The target was an antirestriction protein, with this sequence: MGGNMFQVEIHVHNSCSNCETCGYNSSTMITISGDLGDAKFGEVASCFSGEDADWHDIAHWLVSKLKEKEKPFPTLLDRSLVEDAGKAYADYAYADGKYLEDDKANHLLYVYYEAESAYDNYYSMSNILRLFAEFDIYFEVSYSQDEVYDLDDEDYDDYEEEECQDD

The starting design was a 75-residue minibinder: SKKELEKILAGLFEEASALIKEIDDLSRLFVDVMMNTGDKEKQKEVQEKKQAAKRNLKIVRQNREIVMDLIKALN

Predicted structure:
Amino acid sequence: MGGNMFQVEIHVHNSCSNCETCGYNSSTMITISGDLGDAKFGEVASCFSGEDADWHDIAHWLVSKLKEKEKPFPTLLDRSLVEDAGKAYADYAYADGKYLEDDKANHLLYVYYEAESAYDNYYSMSNILRLFAEFDIYFEVSYSQDEVYDLDDEDYDDYEEEECQDD
Amino acid sequence: SKKELEKILAGLFEEASALIKEIDDLSRLFVDVMMNTGDKEKQKEVQEKKQAAKRNLKIVRQNREIVMDLIKALN
Repeated sequence: MGGNMFQVEIHVHNSCSNCETCGYNSSTMITISGDLGDAKFGEVASCFSGEDADWHDIAHWLVSKLKEKEKPFPTLLDRSLVEDAGKAYADYAYADGKYLEDDKANHLLYVYYEAESAYDNYYSMSNILRLFAEFDIYFEVSYSQDEVYDLDDEDYDDYEEEECQDD
Repeated sequence: SKKELEKILAGLFEEASALIKEIDDLSRLFVDVMMNTGDKEKQKEVQEKKQAAKRNLKIVRQNREIVMDLIKALN
């Protein structure tokens, strides 16, 4: 039992680009390493771009890696619940081409918004890590962050590099 | 008019559902391309399509809320 846990390292890098012409851009890049393999999601921020890591992508990658190793894997939340709730609301509230706003329509709309919210929240870092930890994975998380401002104005020695001069 | 707003609202719900499906399908495709081909140009193409769909979904959700508020104001 205890000897078969996958060790997976998650490194979360919060990057930024501070450019007088373009302003601030930021993004979160996630690097995964360890027993399930290596992967990178998202991009380091630049003056004009930066792509946040997407936990939909990471969740599907984790499933694919567990499948590759012929290990149990979770069933990820699928969109049918949102689609079914949306159809139930639309079929009732827009029957005969009229918009109904009665107690049942309001309830069906609430269920639909709850389904949308649940779907969006399911694919968060905290929820995905909790979910996969039940599948014999130990996650170790580390963080790094680019500095946005130099708060030290007197103690830096001859800071003399000019940035963004080519932009 | 209220009838026009109600028709627009129904279309916005359908569009949001289609965009959510497209985004989910593109995430699965992205992982498939990463795992089975390693084609980095295809990976970028898929992510660009996904980001466009996410931007559109944000707009559709905002418009949906506006139209719902307008309909309620007419009742």

Let's begin with the site, a largely helical surface that the binder covered with two helices. At one end, binder Phe13 sat among target Tyr89, Leu109 and Tyr112. At the other, binder Phe30, Val31, Met34 and Met35 covered the region around target Phe41, His60 and Trp61. The binder's second helix offered lysines and arginines to target Asp54, Asp57 and Glu116.

All structures and binding effects here were computed, and none was tested experimentally. Each round started from the best design so far, the parent.

## Round 1

R28V and V31R replaced binder Arg28, which touched target His60, and Val31, which nestled against target Asp57, His60 and Trp61. Together they yielded a far looser predicted binder. The variant could not be placed reliably; perhaps arginine was too bulky for valine's niche.

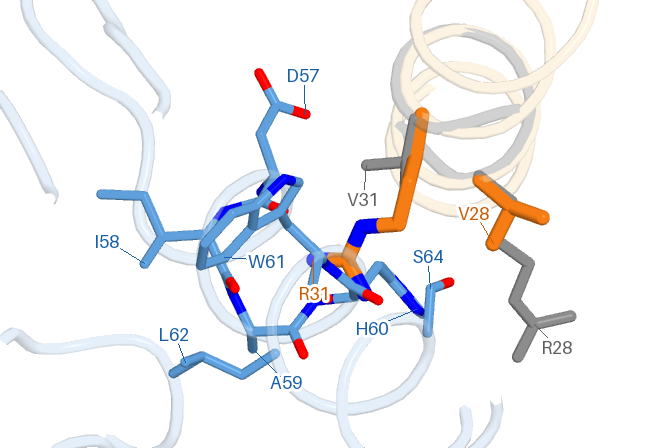
V31R and R28V overlaid on the parent's pose near target Asp57, His60 and Trp61, with old side chains gray, new ones orange and target residues blue. The close-ups each come from a single predicted structure, whose polar contacts are dashed; some don't hold up in repeat predictions, and the text doesn't count them.

## Round 2

Next came S17A, I20M, R28E and Q51K. In that order, the old residues grazed target Glu83, touched Arg79, touched His60 and hydrogen-bonded to Glu51. This variant was predicted to bind more tightly, and became the parent.

Binder Ala17 made a backbone hydrogen bond to target Arg79, and Met20 extended to target Val82 and Tyr119. Binder Glu28 stayed against target His60, while Lys51 formed a salt bridge with target Glu51. Broader packing and charge pairing may both have helped.

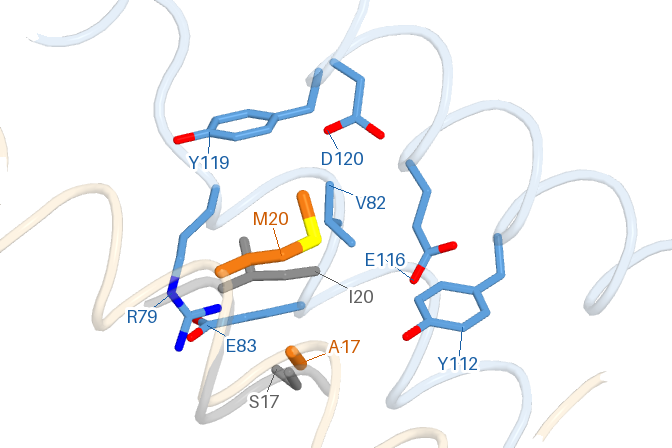
I20M and S17A near target Arg79, Val82, Glu83 and Tyr119.

## Round 3

D24M changed an aspartate that brushed target His56, His60 and Tyr119, and K50A a lysine paired with target Asp54 and Asp57. For predicted binding, this was very harmful. No dependable complex emerged, possibly because alanine left those target acids without their partner.

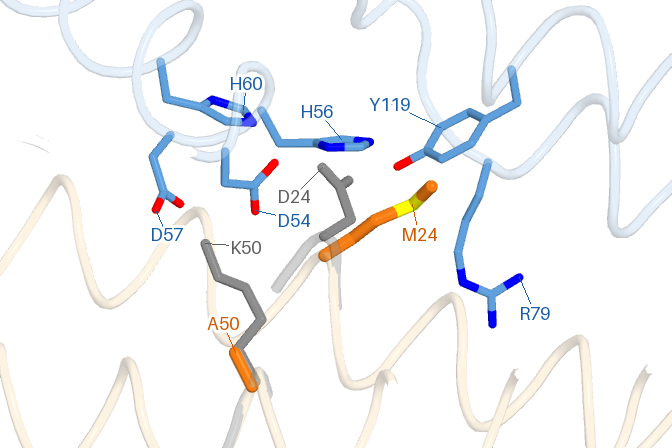
D24M and K50A overlaid on the parent's pose near target Asp54, His56 and Asp57.

## Round 4

A10K and M20R replaced an alanine against target Tyr94 and a methionine against target Arg79, Val82 and Tyr119. Versus the parent, the prediction was stronger binding, and both were carried forward.

Binder Lys10 lay against target Tyr94 and added a backbone hydrogen bond. Binder Arg20 touched target Tyr119 and paired with Asp120, while binder Asp24 gained a salt bridge to target Arg79. These polar links plausibly contributed, though neither substitution was tried alone.

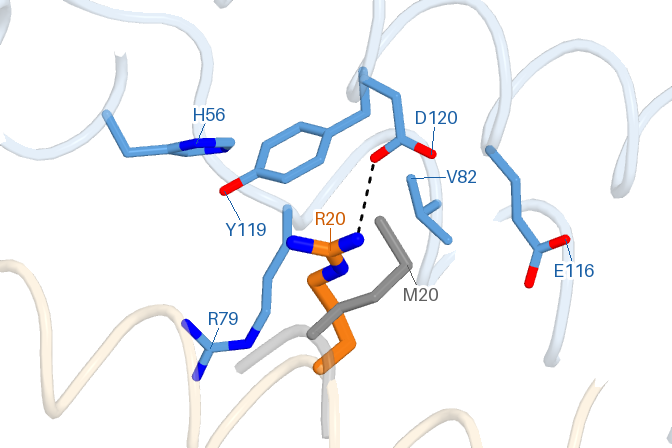
M20R near target Arg79, Tyr119 and Asp120.

## Round 5

This round combined S1M, D25E, V31A and M35D. Binder Ser1 had no regular partner, Asp25 skimmed target Arg79, Val31 filled its niche, and Met35 lay along target Trp61, Ser64 and Lys65. The set gave a much looser binder in the prediction, with no trustworthy placement. Shrinking valine and swapping methionine for a charge probably stripped nonpolar cover from target Trp61.

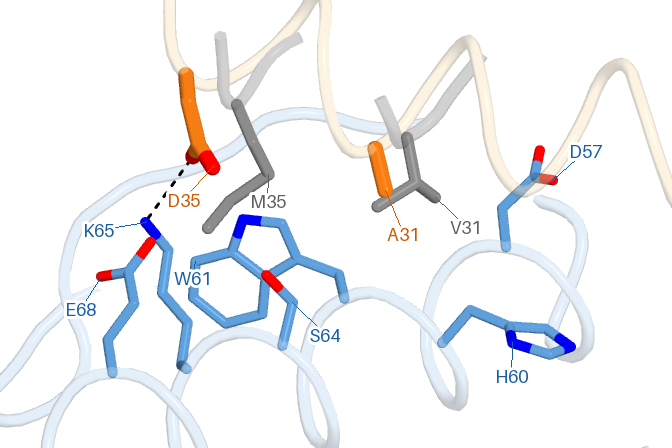
M35D and V31A near target His60, Trp61 and Lys65.

## Round 6

Among E15Q, M35E, V46I and K49A, only binder Met35 had steady contacts, with target Trp61, Ser64 and Lys65. The variant was expected to bind far less tightly.

Binder Glu35 hydrogen-bonded to target Trp61 and paired with Lys65, but also approached target Glu68. Repulsion and the cost of shedding water may have outweighed the new salt bridge.

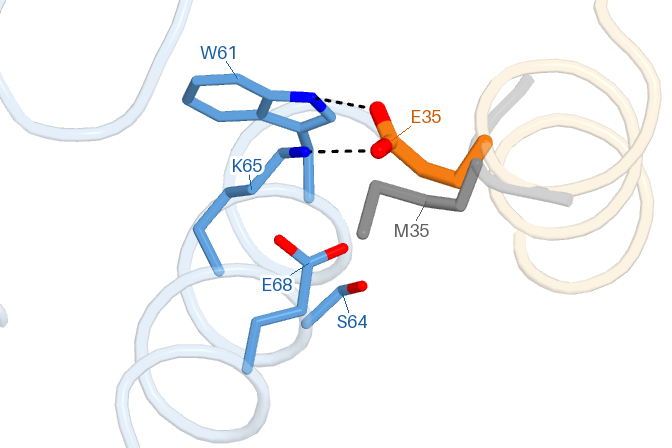
M35E near target Trp61, Lys65 and Glu68.

## Round 7

R20M, V31I, K50N and R64F all fell in the interface. Binder Arg20 had paired with target Asp120, Lys50 with target Asp54 and Asp57, and Arg64 with target Glu116, while Val31 adjoined target Trp61. For modelled binding, the combination was severely damaging. Its position was uncertain, but removing so much positive charge opposite an acidic surface was a likely cause.

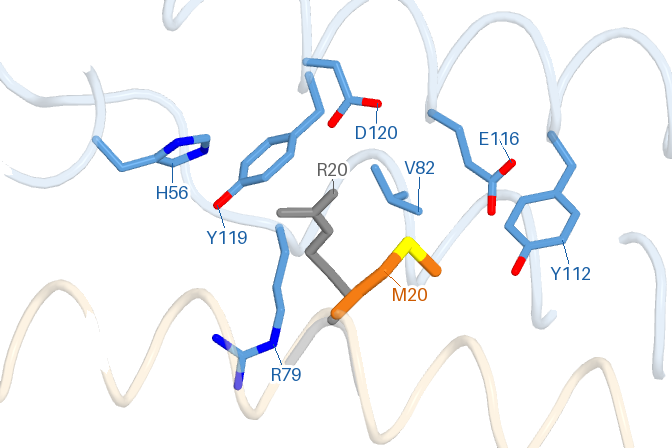
R20M overlaid on the parent's pose near target Tyr119 and Asp120.

## Round 8

K10A and A17G trimmed a lysine bonded to target Tyr94 and an alanine with no lasting contact. Against the parent, predicted binding was far weaker.

Binder Ala10 lost target Tyr94, Gly17 grazed target Glu83, and Phe13 left target Leu109. New contacts from binder Glu6 and Arg64 apparently could not make up for that loosening.

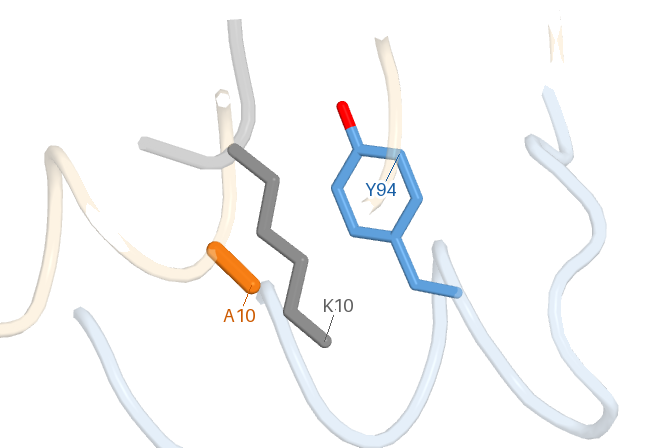
K10A beside target Tyr94.

## Round 9

Here the substitutions were M34L, M35E, R64K and L74A. Binder Met34 had touched target Phe41, Met35 the target's Trp61 patch, and Arg64 target Tyr113 and Glu116; Leu74 had no steady partner. They produced a far looser predicted binder, without a reliable arrangement. Glutamate at binder position 35 was again a suspect, though not isolated.

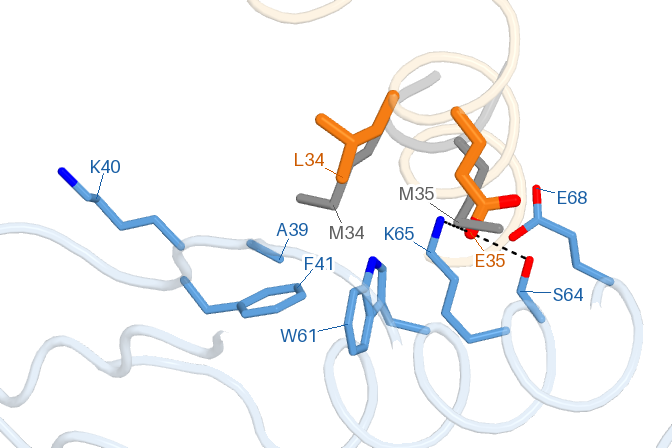
M35E and M34L near target Phe41, Trp61 and Lys65.

## Round 10

E6F replaced a glutamate against target Tyr99 and near Glu101, and Q47N a glutamine hydrogen-bonded to target Asp57. This variant was computed to bind much less tightly.

Binder Phe6 still touched target Tyr99, but Asn47 switched to target Glu51, and binder Asp24 lost its bridge to target Arg79. The shorter amide may have been unable to reach its old partner.

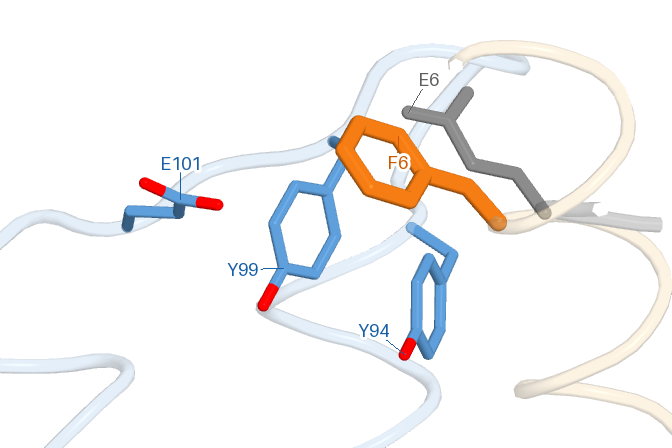
E6F near target Tyr94, Tyr99 and Glu101.

## Round 11

K10E, F13Q, E28D and I71L altered residues that met, respectively, target Tyr94, the Tyr89–Leu109–Tyr112 cluster, His60 and Tyr99. The predicted effect on binding was very harmful. No convincing complex formed; polar glutamine was perhaps a poor replacement for a ring in that hydrophobic cluster.

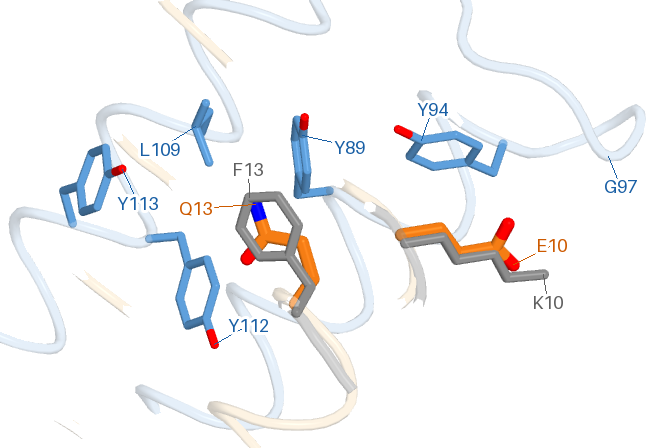
F13Q and K10E near target Tyr89, Tyr94, Leu109 and Tyr112.

## Round 12

D24E, K51R, R61K and I71V each preserved chemical class. In order, the old residues engaged target Arg79 and Tyr119, the Gly50 backbone, Glu116 and Asp120, and Tyr99. Beside the parent, modelled binding was far weaker.

Binder Glu24 kept its polar bonds, Val71 kept its partner, and Arg51 paired with target Glu51. Binder Lys61, however, held no steady contact, suggesting that arginine's reach and forked tip mattered beyond its charge.

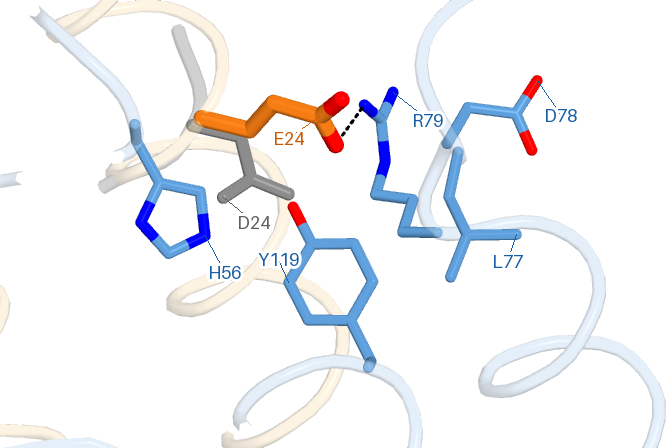
D24E near target His56, Arg79 and Tyr119.

## Round 13

F13Y and R61S changed the ring among target Tyr89, Leu109 and Tyr112, and the arginine bridging target Glu116 and Asp120. They yielded a much looser predicted binder whose placement was unresolved. Either a buried hydroxyl or lost salt bridges could have been responsible.

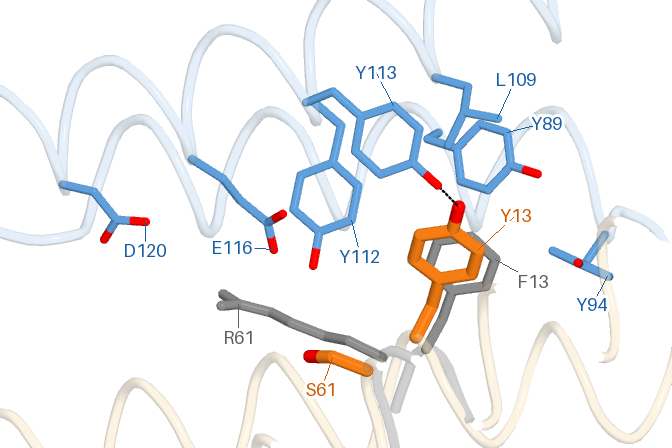
F13Y and R61S near target Tyr89, Leu109, Glu116 and Asp120.

## Round 14

A17G and R20I replaced an alanine without steady contacts and an arginine that engaged target Tyr119 and Asp120. The variant was expected to bind more tightly, and became the parent.

Binder Ile20 rested on target Val82 and Tyr119, while Gly17 brushed target Val82, Glu83 and Tyr112. Binder Lys10, Phe13 and Asp24 gained contacts with target Ala90, Tyr113 and His60, respectively. Smaller side chains may have let the helix settle closer. Since A17G also appeared in round 8, glycine alone was no guarantee.

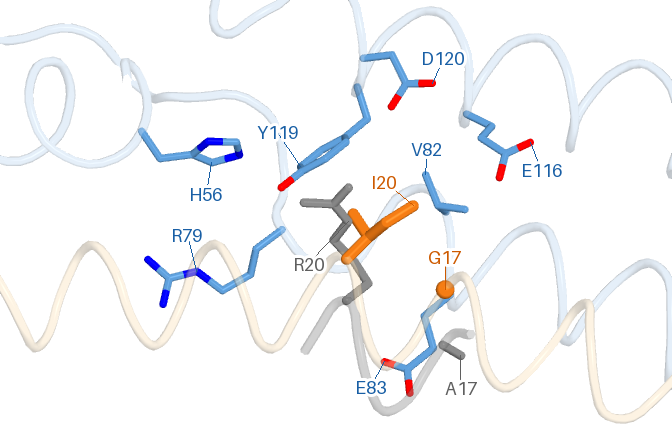
R20I and A17G near target Val82, Glu83 and Tyr119.

## Round 15

K21N and K50R replaced one lysine against target Arg79 and another bridging target Asp54 and Asp57. For computed binding, this was highly detrimental. With no reliable structure the cause stayed open, though arginine may have fitted that acidic pair poorly.

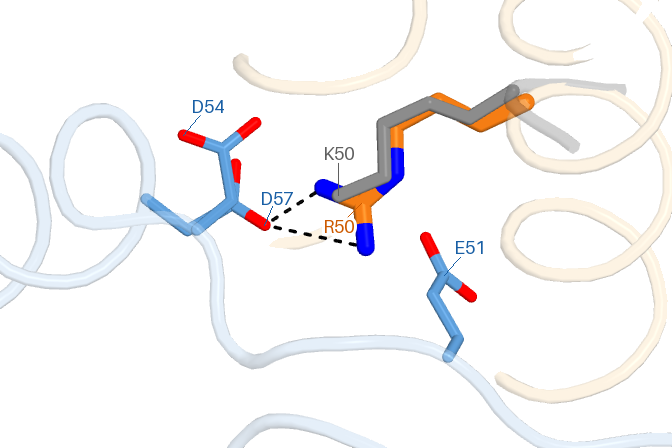
K50R near target Glu51, Asp54 and Asp57.

## Round 16

E28Q changed a glutamate that touched target His60 and paired with Arg79, and K54D a lysine paired with target Asp54. Relative to the parent, predicted binding was much weaker. The binder found no clear seat, plausibly because one attraction was neutralized and another became a repulsion.

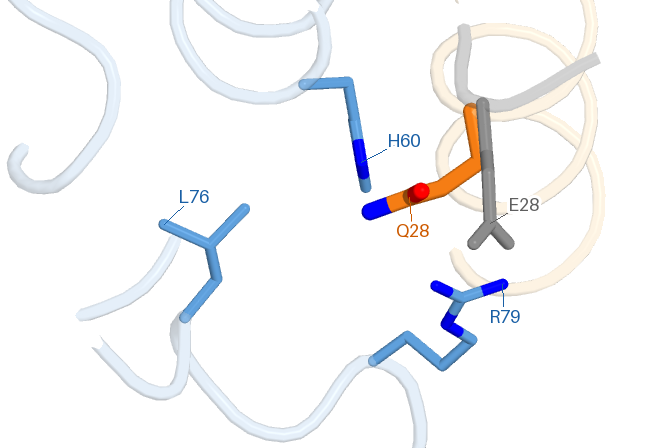
E28Q overlaid on the parent's pose near target His60 and Arg79.

## Round 17

K10I and E28Q replaced the lysine lying on target Ala90 and Tyr94 and the glutamate beside target His60 and Arg79. Applied to the parent, they gave a far looser predicted binder.

Binder Ile10 only grazed target Ala90, and Gln28 kept target His60 but lost the salt bridge. Binder Phe13 left target Leu109 and Tyr113 and met Ala90. Both the lost charge pair and the shifted packing may have hurt.

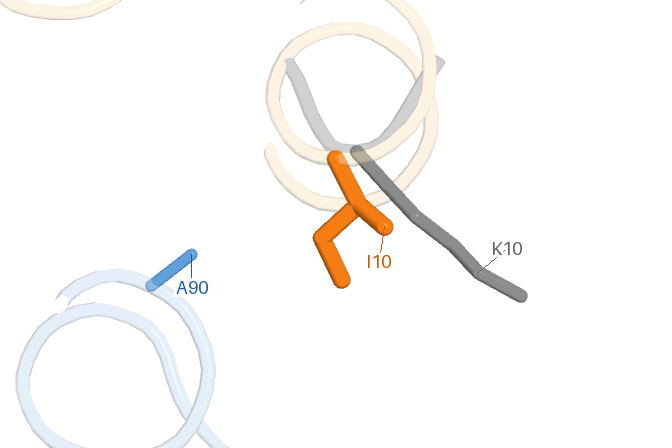
K10I beside target Ala90, with the parent overlaid on the new pose.

## The overall best

The best design came from round 14: SKKELEKILKGLFEEAGALIKEIDDLSELFVDVMMNTGDKEKQKEVQEKKKAAKRNLKIVRQNREIVMDLIKALN

It differed from the start by A10K, S17G, R28E and Q51K, with isoleucine back at position 20, and was predicted to bind far more tightly.

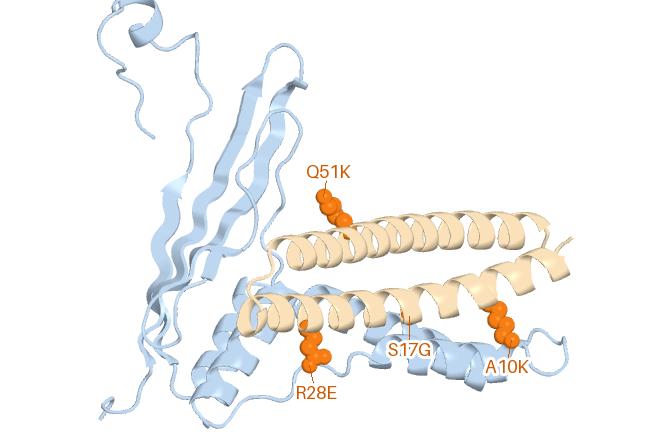
The final complex, with the target pale blue, the binder pale orange and side chains differing from the start as orange spheres.

So what did this target want? Because substitutions came in groups, each preference is an inference. The predictions favored nonpolar packing along the binder's first helix: Phe13 in the target's tyrosine-rich cluster, Ile20 with a tiny Gly17 by target Val82, and Phe30, Val31, Met34 and Met35 over target Phe41 and Trp61. They also favored binder Lys10 along target Tyr94.

Around that packing, they favored complementary charges: binder Asp24 and Glu28 facing target Arg79, Lys50 and Lys54 facing the target's Asp54–Asp57 patch, and Arg61 and Arg64 facing its Glu116–Asp120 patch, with binder Gln47 reaching target Asp57.

They disfavored designs with an acid at binder position 35, a resized Val31, a more polar residue at 13, or broken salt bridges on the second helix. Even exchanges between lysine and arginine accompanied large predicted losses, so the predictions favored matching shape and reach as well as charge.